# A minibinder against a DUF1330 domain-containing protein

The binder covers a surface made of a helix, the loop leading into it and the neighbouring strands of its target, a DUF1330 domain-containing protein from Gammaproteobacteria. Nonpolar and charged side chains lie close together on this surface. The binder itself is a helical miniprotein of 80 residues.

Target sequence: MTFYSVMAITPTDDSWVPEYMRAIKGLVDKHHGQFLARTNRHQRLEGRGEDAAVRIIVAWPSKQAALDFLNDAEYAPHLAARSRGAINHHFLIEGCVNL

Starting binder sequence: EEEEEDDEGLSPEEREARRIARLQRKAFLEILDLMWDFLDKHGEEDEERWERVVKFFKENAGNRDYVKMLARVKEILEGQ

A model of the two together, with the target as the first chain:
Amino acid sequence: MTFYSVMAITPTDDSWVPEYMRAIKGLVDKHHGQFLARTNRHQRLEGRGEDAAVRIIVAWPSKQAALDFLNDAEYAPHLAARSRGAINHHFLIEGCVNL
Amino acid sequence: EEEEEDDEGLSPEEREARRIARLQRKAFLEILDLMWDFLDKHGEEDEERWERVVKFFKENAGNRDYVKMLARVKEILEGQ
């Protein structure tokens, strides 16, 4: 069952970003994820609030693959840096059409 | 810069500061795109150029003049 990471990220400090960017490309690939979107080119069609700086969608072959990525020891320092240096909204969504 | 719709009610100094901030944000996002495209094209094949731009970015992060930094990042990553 495909799962999706759906993220909206607004950096509040940018010193962590280059190393994070390189790490995430490698780690997503290591865990068989595929970037479907990573862009600042997005448009609010409805709703209120501030727009995120970057939107990201990653497809994972399974829930376990997404969780293995999130729990990867190599990722841990980069996750911590992003958590301190950005406003983050992050969901893992099951790729099904059910309620 | 009355063409910038979010400036209503701001002093001239505040409007100019916001205009500058938007230009710097645009430059920052452009730097990120250049770095991402470099990683996508070269992966780990060109570690030397990657490390040069990362070092430059970190040494200049407190400066926050991303417009100026963008020119240098292009030089490093595009072989200028």

All structures and binding changes described here are computational predictions, not laboratory observations. Each round makes one or two swaps in the binder and compares the result with the running best, initially the starting design.

Round 1. W50D and F57D, both in the binder's second helix, are predicted to be very harmful. Binder Trp50 lies against target Pro18 and Arg22, and binder Phe57 against target Asp14 and Pro18. With aspartates in their place, the binder cannot be placed reliably on the target. Short, charged side chains probably make poor cover for a nonpolar proline ring. The starting design stays.

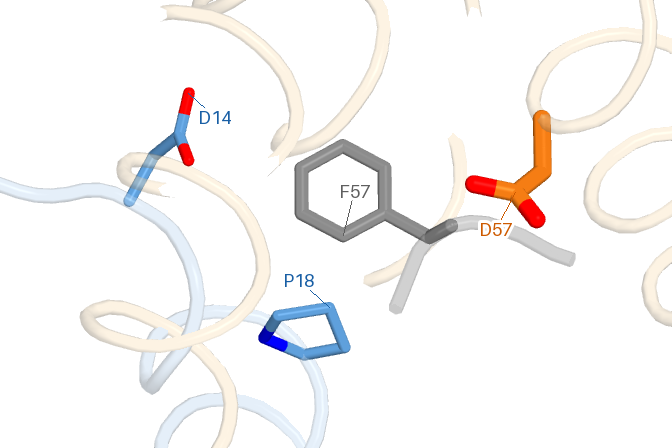
F57D near target Asp14 and Pro18, with the variant laid onto the earlier pose, the old side chain gray, the new one orange and target residues blue. Each close-up shows one of several predicted models, with close polar atoms joined by dashes; the text counts only contacts that most of the models share.

Round 2. Swapping in serines with E51S and R64S is predicted to be harmless, but brings no gain and is not kept. Binder Glu51, in the second helix, loses its salt bridge to target Arg22, and binder Arg64, in a loop, loses those to target Asp13 and Asp14. Binder Val53 gains contact with target Pro18. These charge pairs may add little, as is common when water competes for them.

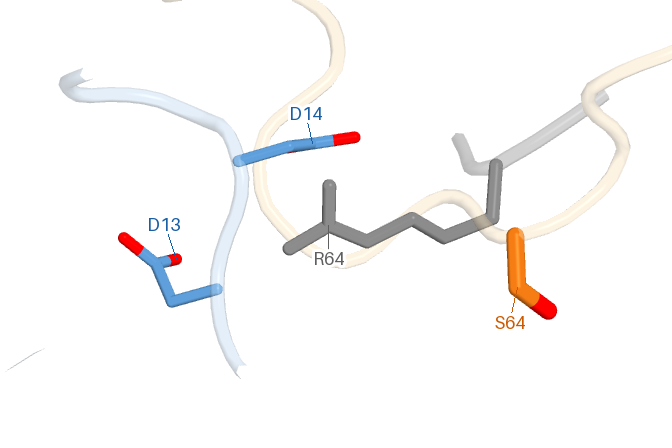
R64S beside target Asp13 and Asp14.

Round 3. The design with R25I and W50Q is inferior by the score and is dropped. In the first helix, binder Arg25 only grazes target Ala52 and Ala53, and isoleucine makes no lasting contact. Binder Gln50 still meets target Arg22 but leaves Pro18, perhaps because its amide suits the ring poorly. Binder Leu39 also loses target Lys25, and binder Glu47 its bridge to target Arg22.

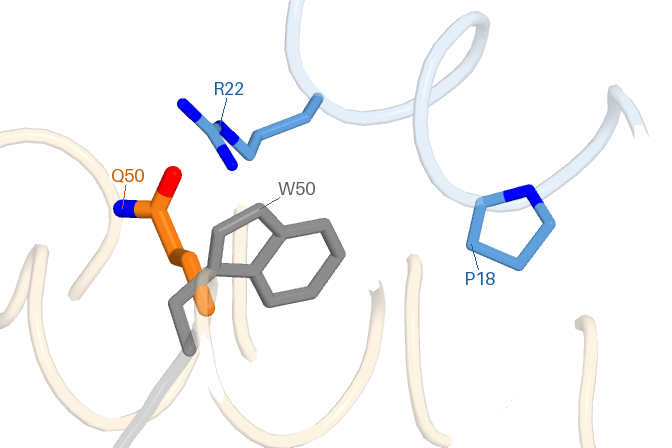
W50Q with target Pro18 and Arg22.

Round 4. E44M, in a binder loop, is neutral by the score. The glutamate just reaches target Arg22, whereas methionine rests against it. An arginine's hydrocarbon stem can accept a nonpolar neighbour, but the added contact brings no evident benefit, so binder Glu44 stays.

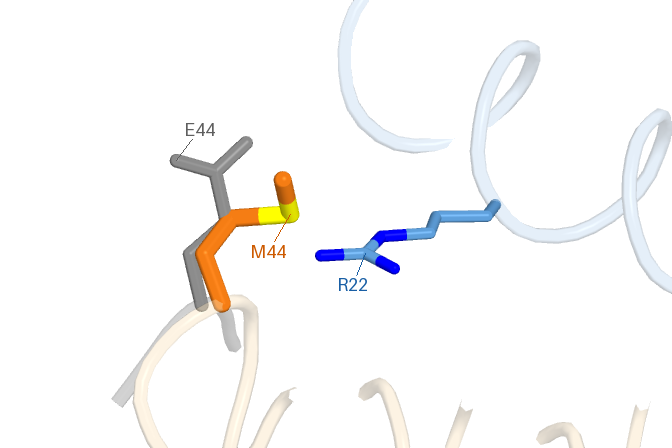
E44M next to target Arg22.

Round 5. Together, E47D and K58N in the second helix are predicted to be harmless, though no improvement. The shorter binder Asp47 only brushes target Arg22, where glutamate forms a salt bridge. Binder Asn58 trades lysine's bridge to target Glu19 for a faint touch on target Ser15, and binder Leu39 loses target Lys25. These bridges too appear dispensable. Neither swap is kept.

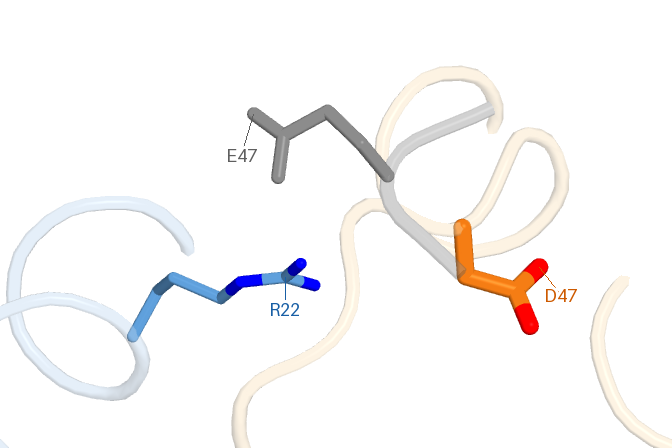
E47D alongside target Arg22.

Round 6. E44K with F57E is predicted to be harmful and is discarded. Binder Lys44 skims target Arg22 much as glutamate does. Binder Glu57 hardly reaches target Pro18 and loses phenylalanine's contact with target Asp14, whose negative charge may repel it. Binder Leu29 gains a backbone hydrogen bond to target Asn40, but packing on target Lys25 and the bridge to target Glu19 disappear.

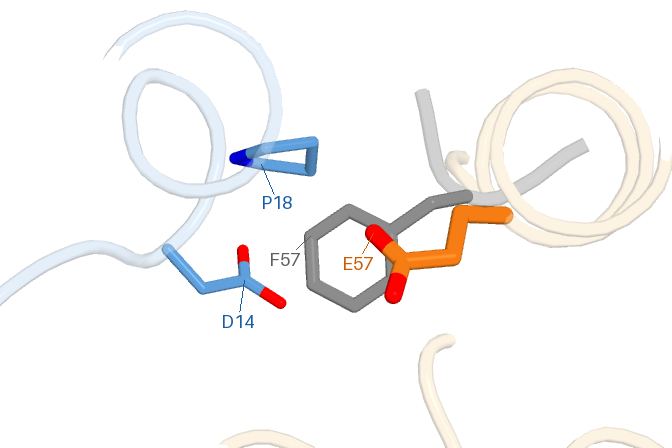
F57E with target Asp14 and Pro18.

Round 7. M35I and W50M give a design that is superior by the score and becomes the running best. In the first helix, binder Ile35 keeps methionine's contact with target Pro18 and adds target Met21. Binder Met50 covers target Pro18 and Arg22, as tryptophan does. Binder Val53 now meets target Pro18 and binder Phe57 reaches target Ser15, while binder Glu47 loses its salt bridge. The nonpolar side chains seem to fit more closely around the target helix, though neither swap can be credited alone.

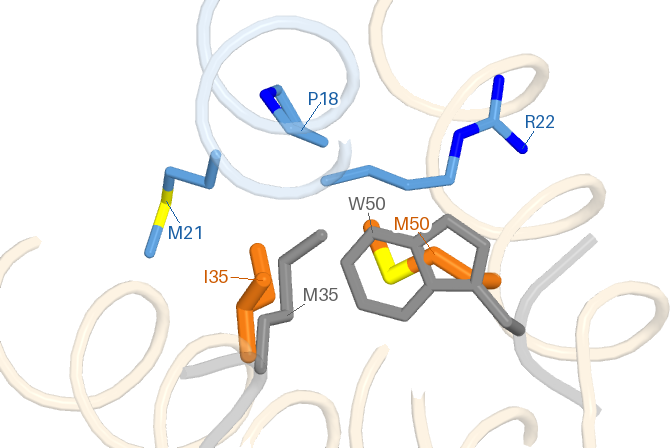
W50M and M35I around target Pro18, Met21 and Arg22.

Round 8. The pair L32W and M50P is far inferior by the score. In the first helix, binder Trp32 replaces leucine's glancing contacts with packing against target Pro11, Val17, Met21 and Val54. Binder Pro50, however, leaves target Pro18 and scarcely meets Arg22, and binder Trp36 and Asp40 lose target Lys25. Proline lacks a backbone amide hydrogen and may distort the second helix, although the bulky tryptophan could share the blame. Both swaps are dropped.

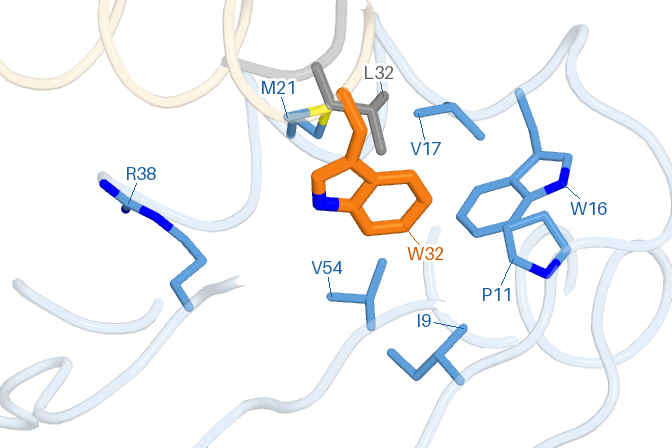
L32W among target residues including Pro11, Val17, Met21 and Val54.

Round 9. On its own, F57L is predicted to be very harmful. Binder Phe57 spans target Asp14, Ser15 and Pro18, while leucine reaches only Pro18. Binder Ile35, Met50 and Val53 all lose their packing on that proline, and new contacts with target Val17 and Asn40 do not compensate. Being nonpolar is apparently not enough here: the broad, flat ring may help seat its neighbours. Phenylalanine stays.

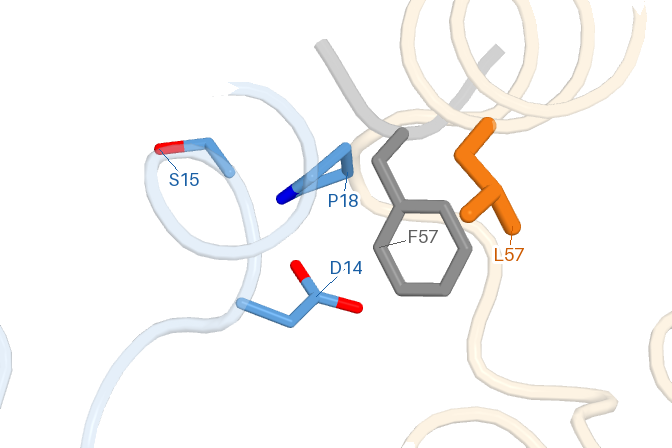
F57L beside target Asp14, Ser15 and Pro18.

Round 10. R15K and A71K, in the first and third helices, are predicted to be harmless and leave the design about level. Neither binder position has a persistent contact with the target before or after, which fits the lack of change. The swaps are not carried forward.

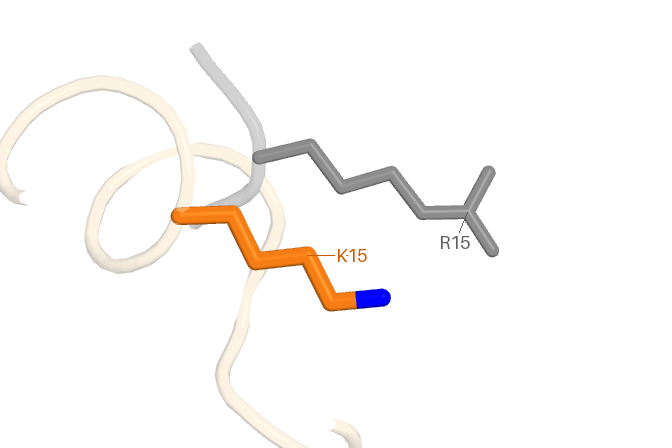
R15K, with no target residue near enough to draw.

Round 11. Y66K, in the third helix, is predicted to be helpful and joins the running best. Binder Tyr66 leans on target Asp14 and hydrogen-bonds to it, whereas lysine forms a salt bridge. Since this swap is made alone, the gain belongs to it. A positive charge plausibly complements the aspartate better than a neutral hydroxyl does.

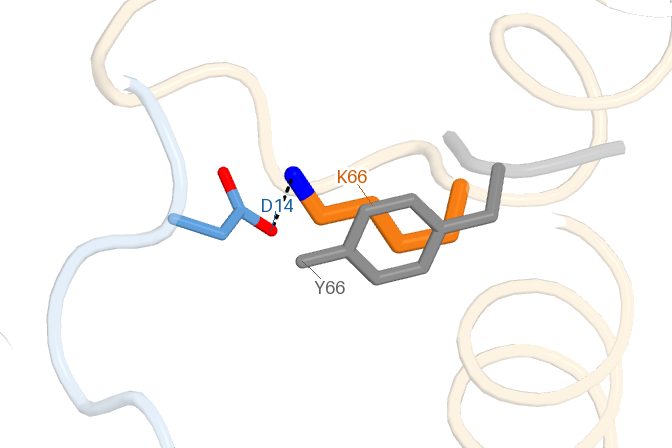
Y66K next to target Asp14.

Round 12. Combining R25K with F57L yields a design far inferior by the score, and it is set aside. Binder Lys25 gives up arginine's slight touch on target Ala52 and Ala53. Binder Leu57 again misses target Asp14 and Ser15, and binder Val53 comes off target Pro18, although packing is added at target Val17 and Ile24. Given round 9, the missing ring is the likely cause.

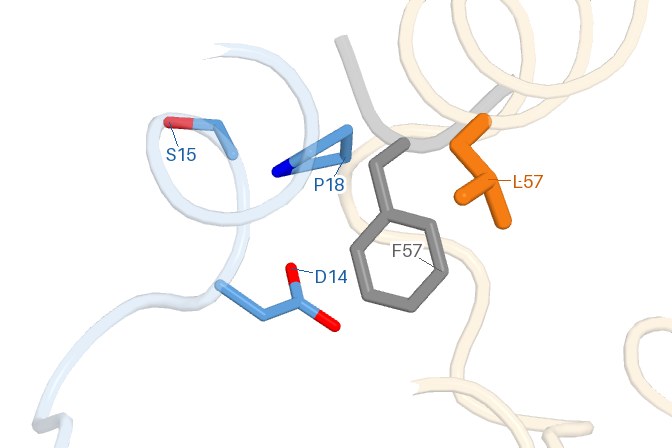
F57L with target Asp14, Ser15 and Pro18.

Round 13. L29Y plus M50Y is neutral by the score. In the first helix, binder Tyr29 keeps leucine's contact with target Asn40 and extends to target Ala53. Binder Tyr50 preserves the packing on target Pro18 and Arg22 and hydrogen-bonds to the proline's backbone. Binder Leu32 adds a backbone hydrogen bond to target Arg38. Tyrosine seems an acceptable cover for the proline, but the extra contacts bring no gain, and the running best stands.

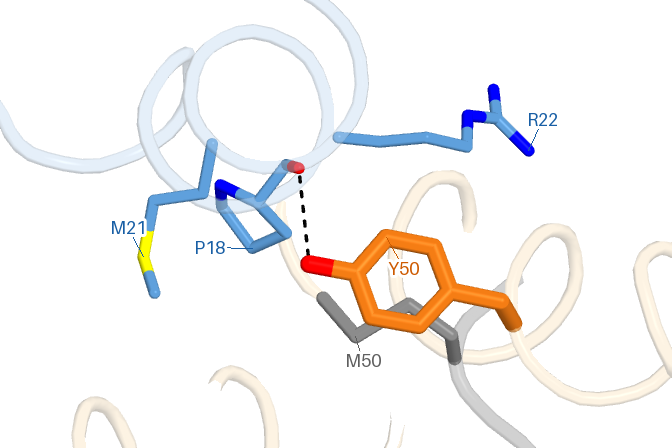
M50Y near target Pro18, Met21 and Arg22.

Round 14. D33N and M69K are predicted to be helpful as a pair, and both are carried forward. In the first helix, binder Asp33, by now bridged to target Arg41, becomes an asparagine that hydrogen-bonds to target Asn40. In the third helix, binder Met69 has no stable partner, but lysine lies against target Asp14 and forms a salt bridge. Binder Trp36 gains target Thr39 and Val54, and binder Asp40 moves its bridge from target Lys25 to Arg38. The benefit could come from the added charge pair, a better fit along the strands, or both.

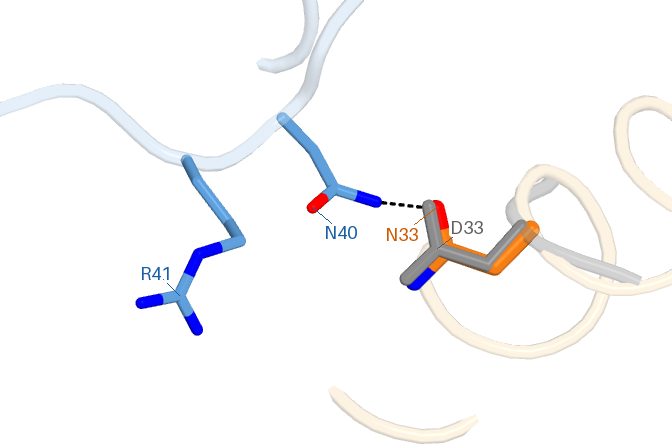
D33N beside target Asn40 and Arg41.

Round 15. With V54N and K66G, the design is inferior by the score and is not kept. In the second helix, binder Asn54 retains valine's contacts with target Pro18 and Glu19 and adds a hydrogen bond to the latter's backbone. Binder Gly66 loses both the packing and the salt bridge at target Asp14. That loss, with glycine's tendency to loosen helices, may explain the result, though the asparagine could also contribute.

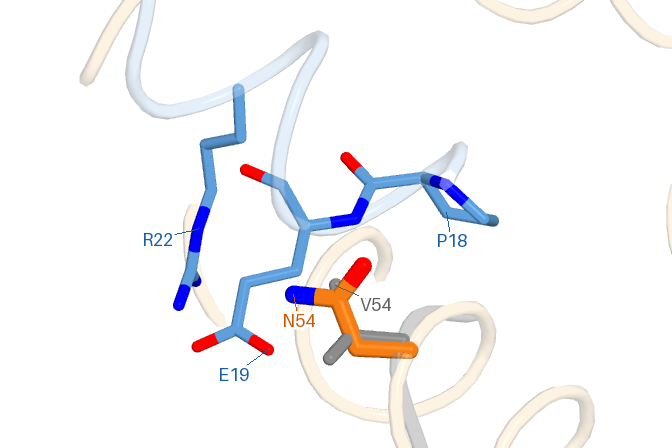
V54N with target Pro18, Glu19 and Arg22.

Round 16. The swaps D40G and V54S are predicted to be harmful and are rejected. In the first helix, binder Gly40 cannot bridge to target Arg38 and merely grazes target Lys25. Binder Ser54 only skims target Pro18, Glu19 and Arg22, where valine sits against the first two. First-helix contacts with target Met21, Thr39 and Asn40 also thin out. The smaller residues probably leave both helices less well supported.

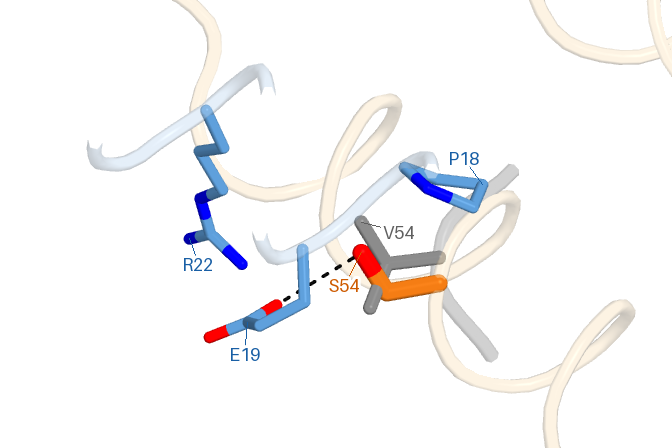
V54S near target Pro18, Glu19 and Arg22.

Round 17. D40S with M50Q is far inferior by the score, so the running best is unchanged. Binder Ser40 loses the bridge to target Arg38 and just brushes target Met21. As in round 3, binder Gln50 keeps target Arg22 but not Pro18. Binder Leu29 leaves target Asn40 and Ala53, while binder Phe28 and Ile31 gain contacts along target Thr12 to Asp14. This suggests that the first helix shifts away from the strands.

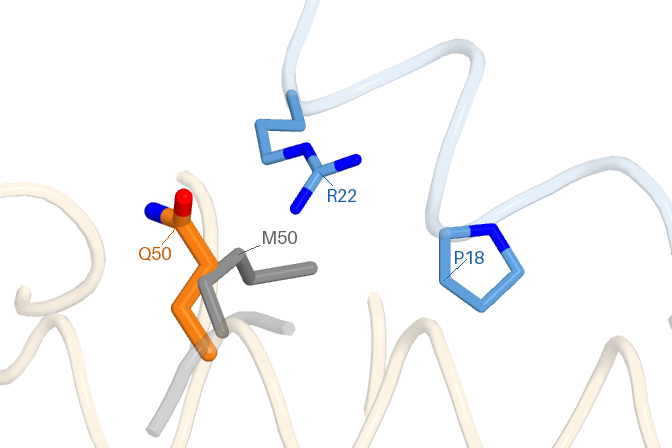
M50Q beside target Pro18 and Arg22.

Round 18. L32M and I35D are predicted to be very harmful, and neither is kept. Binder Met32 contacts target Pro11 and Val54 in place of Met21. Binder Asp35 loses isoleucine's hold on target Pro18 and Met21, probably because a carboxylate is costly to bury against nonpolar groups. Binder Phe28 gains target Asp13, but binder Leu29 and Trp36 lose target Asn40 and Thr39, respectively.

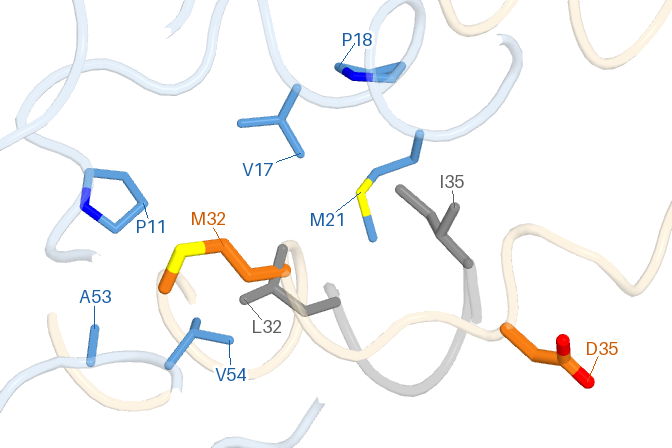
L32M and I35D among target Pro11, Val17, Pro18, Met21, Ala53 and Val54.

The overall best is the design from round 14, which carries D33N, M35I, W50M, Y66K and M69K. It is far superior to the start by the score, and its interface is predicted with confidence.

Final binder sequence: EEEEEDDEGLSPEEREARRIARLQRKAFLEILNLIWDFLDKHGEEDEERMERVVKFFKENAGNRDKVKKLARVKEILEGQ

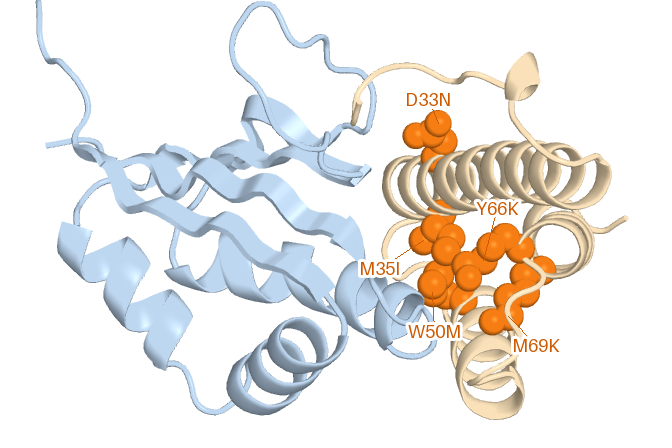
The whole final complex, with the target pale blue, the binder pale orange and the side chains that differ from the start as orange spheres.

Above all, the predictions favor a close nonpolar fit around target Pro18 and Met21. Binder Phe57 has the clearest support, since even leucine is a poor substitute. Binder position 50 suits a side chain that covers target Pro18 as well as Arg22, as methionine, tryptophan and tyrosine all do, and the best design pairs methionine there with Ile35. Binder Leu32, Trp36, Leu39, Val53 and Val54 complete this patch, with Phe28 and Leu29 extending it, although none of these is tested alone.

Around the patch, the predictions favor positive charge from the third helix facing target Asp14: lysine at binder position 66, and another at 69 when accompanied by Asn33, which hydrogen-bonds to target Asn40. Binder Asp40, opposite target Arg38, seems worth keeping, though the evidence comes from paired swaps. The salt bridges from binder positions 47, 51, 58 and 64 appear optional.

The predictions disfavor removing the ring at binder position 57. On the evidence of paired swaps, they also argue against aspartate at binder position 35, against aspartate, glutamine or proline at 50, and against cutting side chains down to glycine or serine at 40, to serine at 54 or to glycine at 66.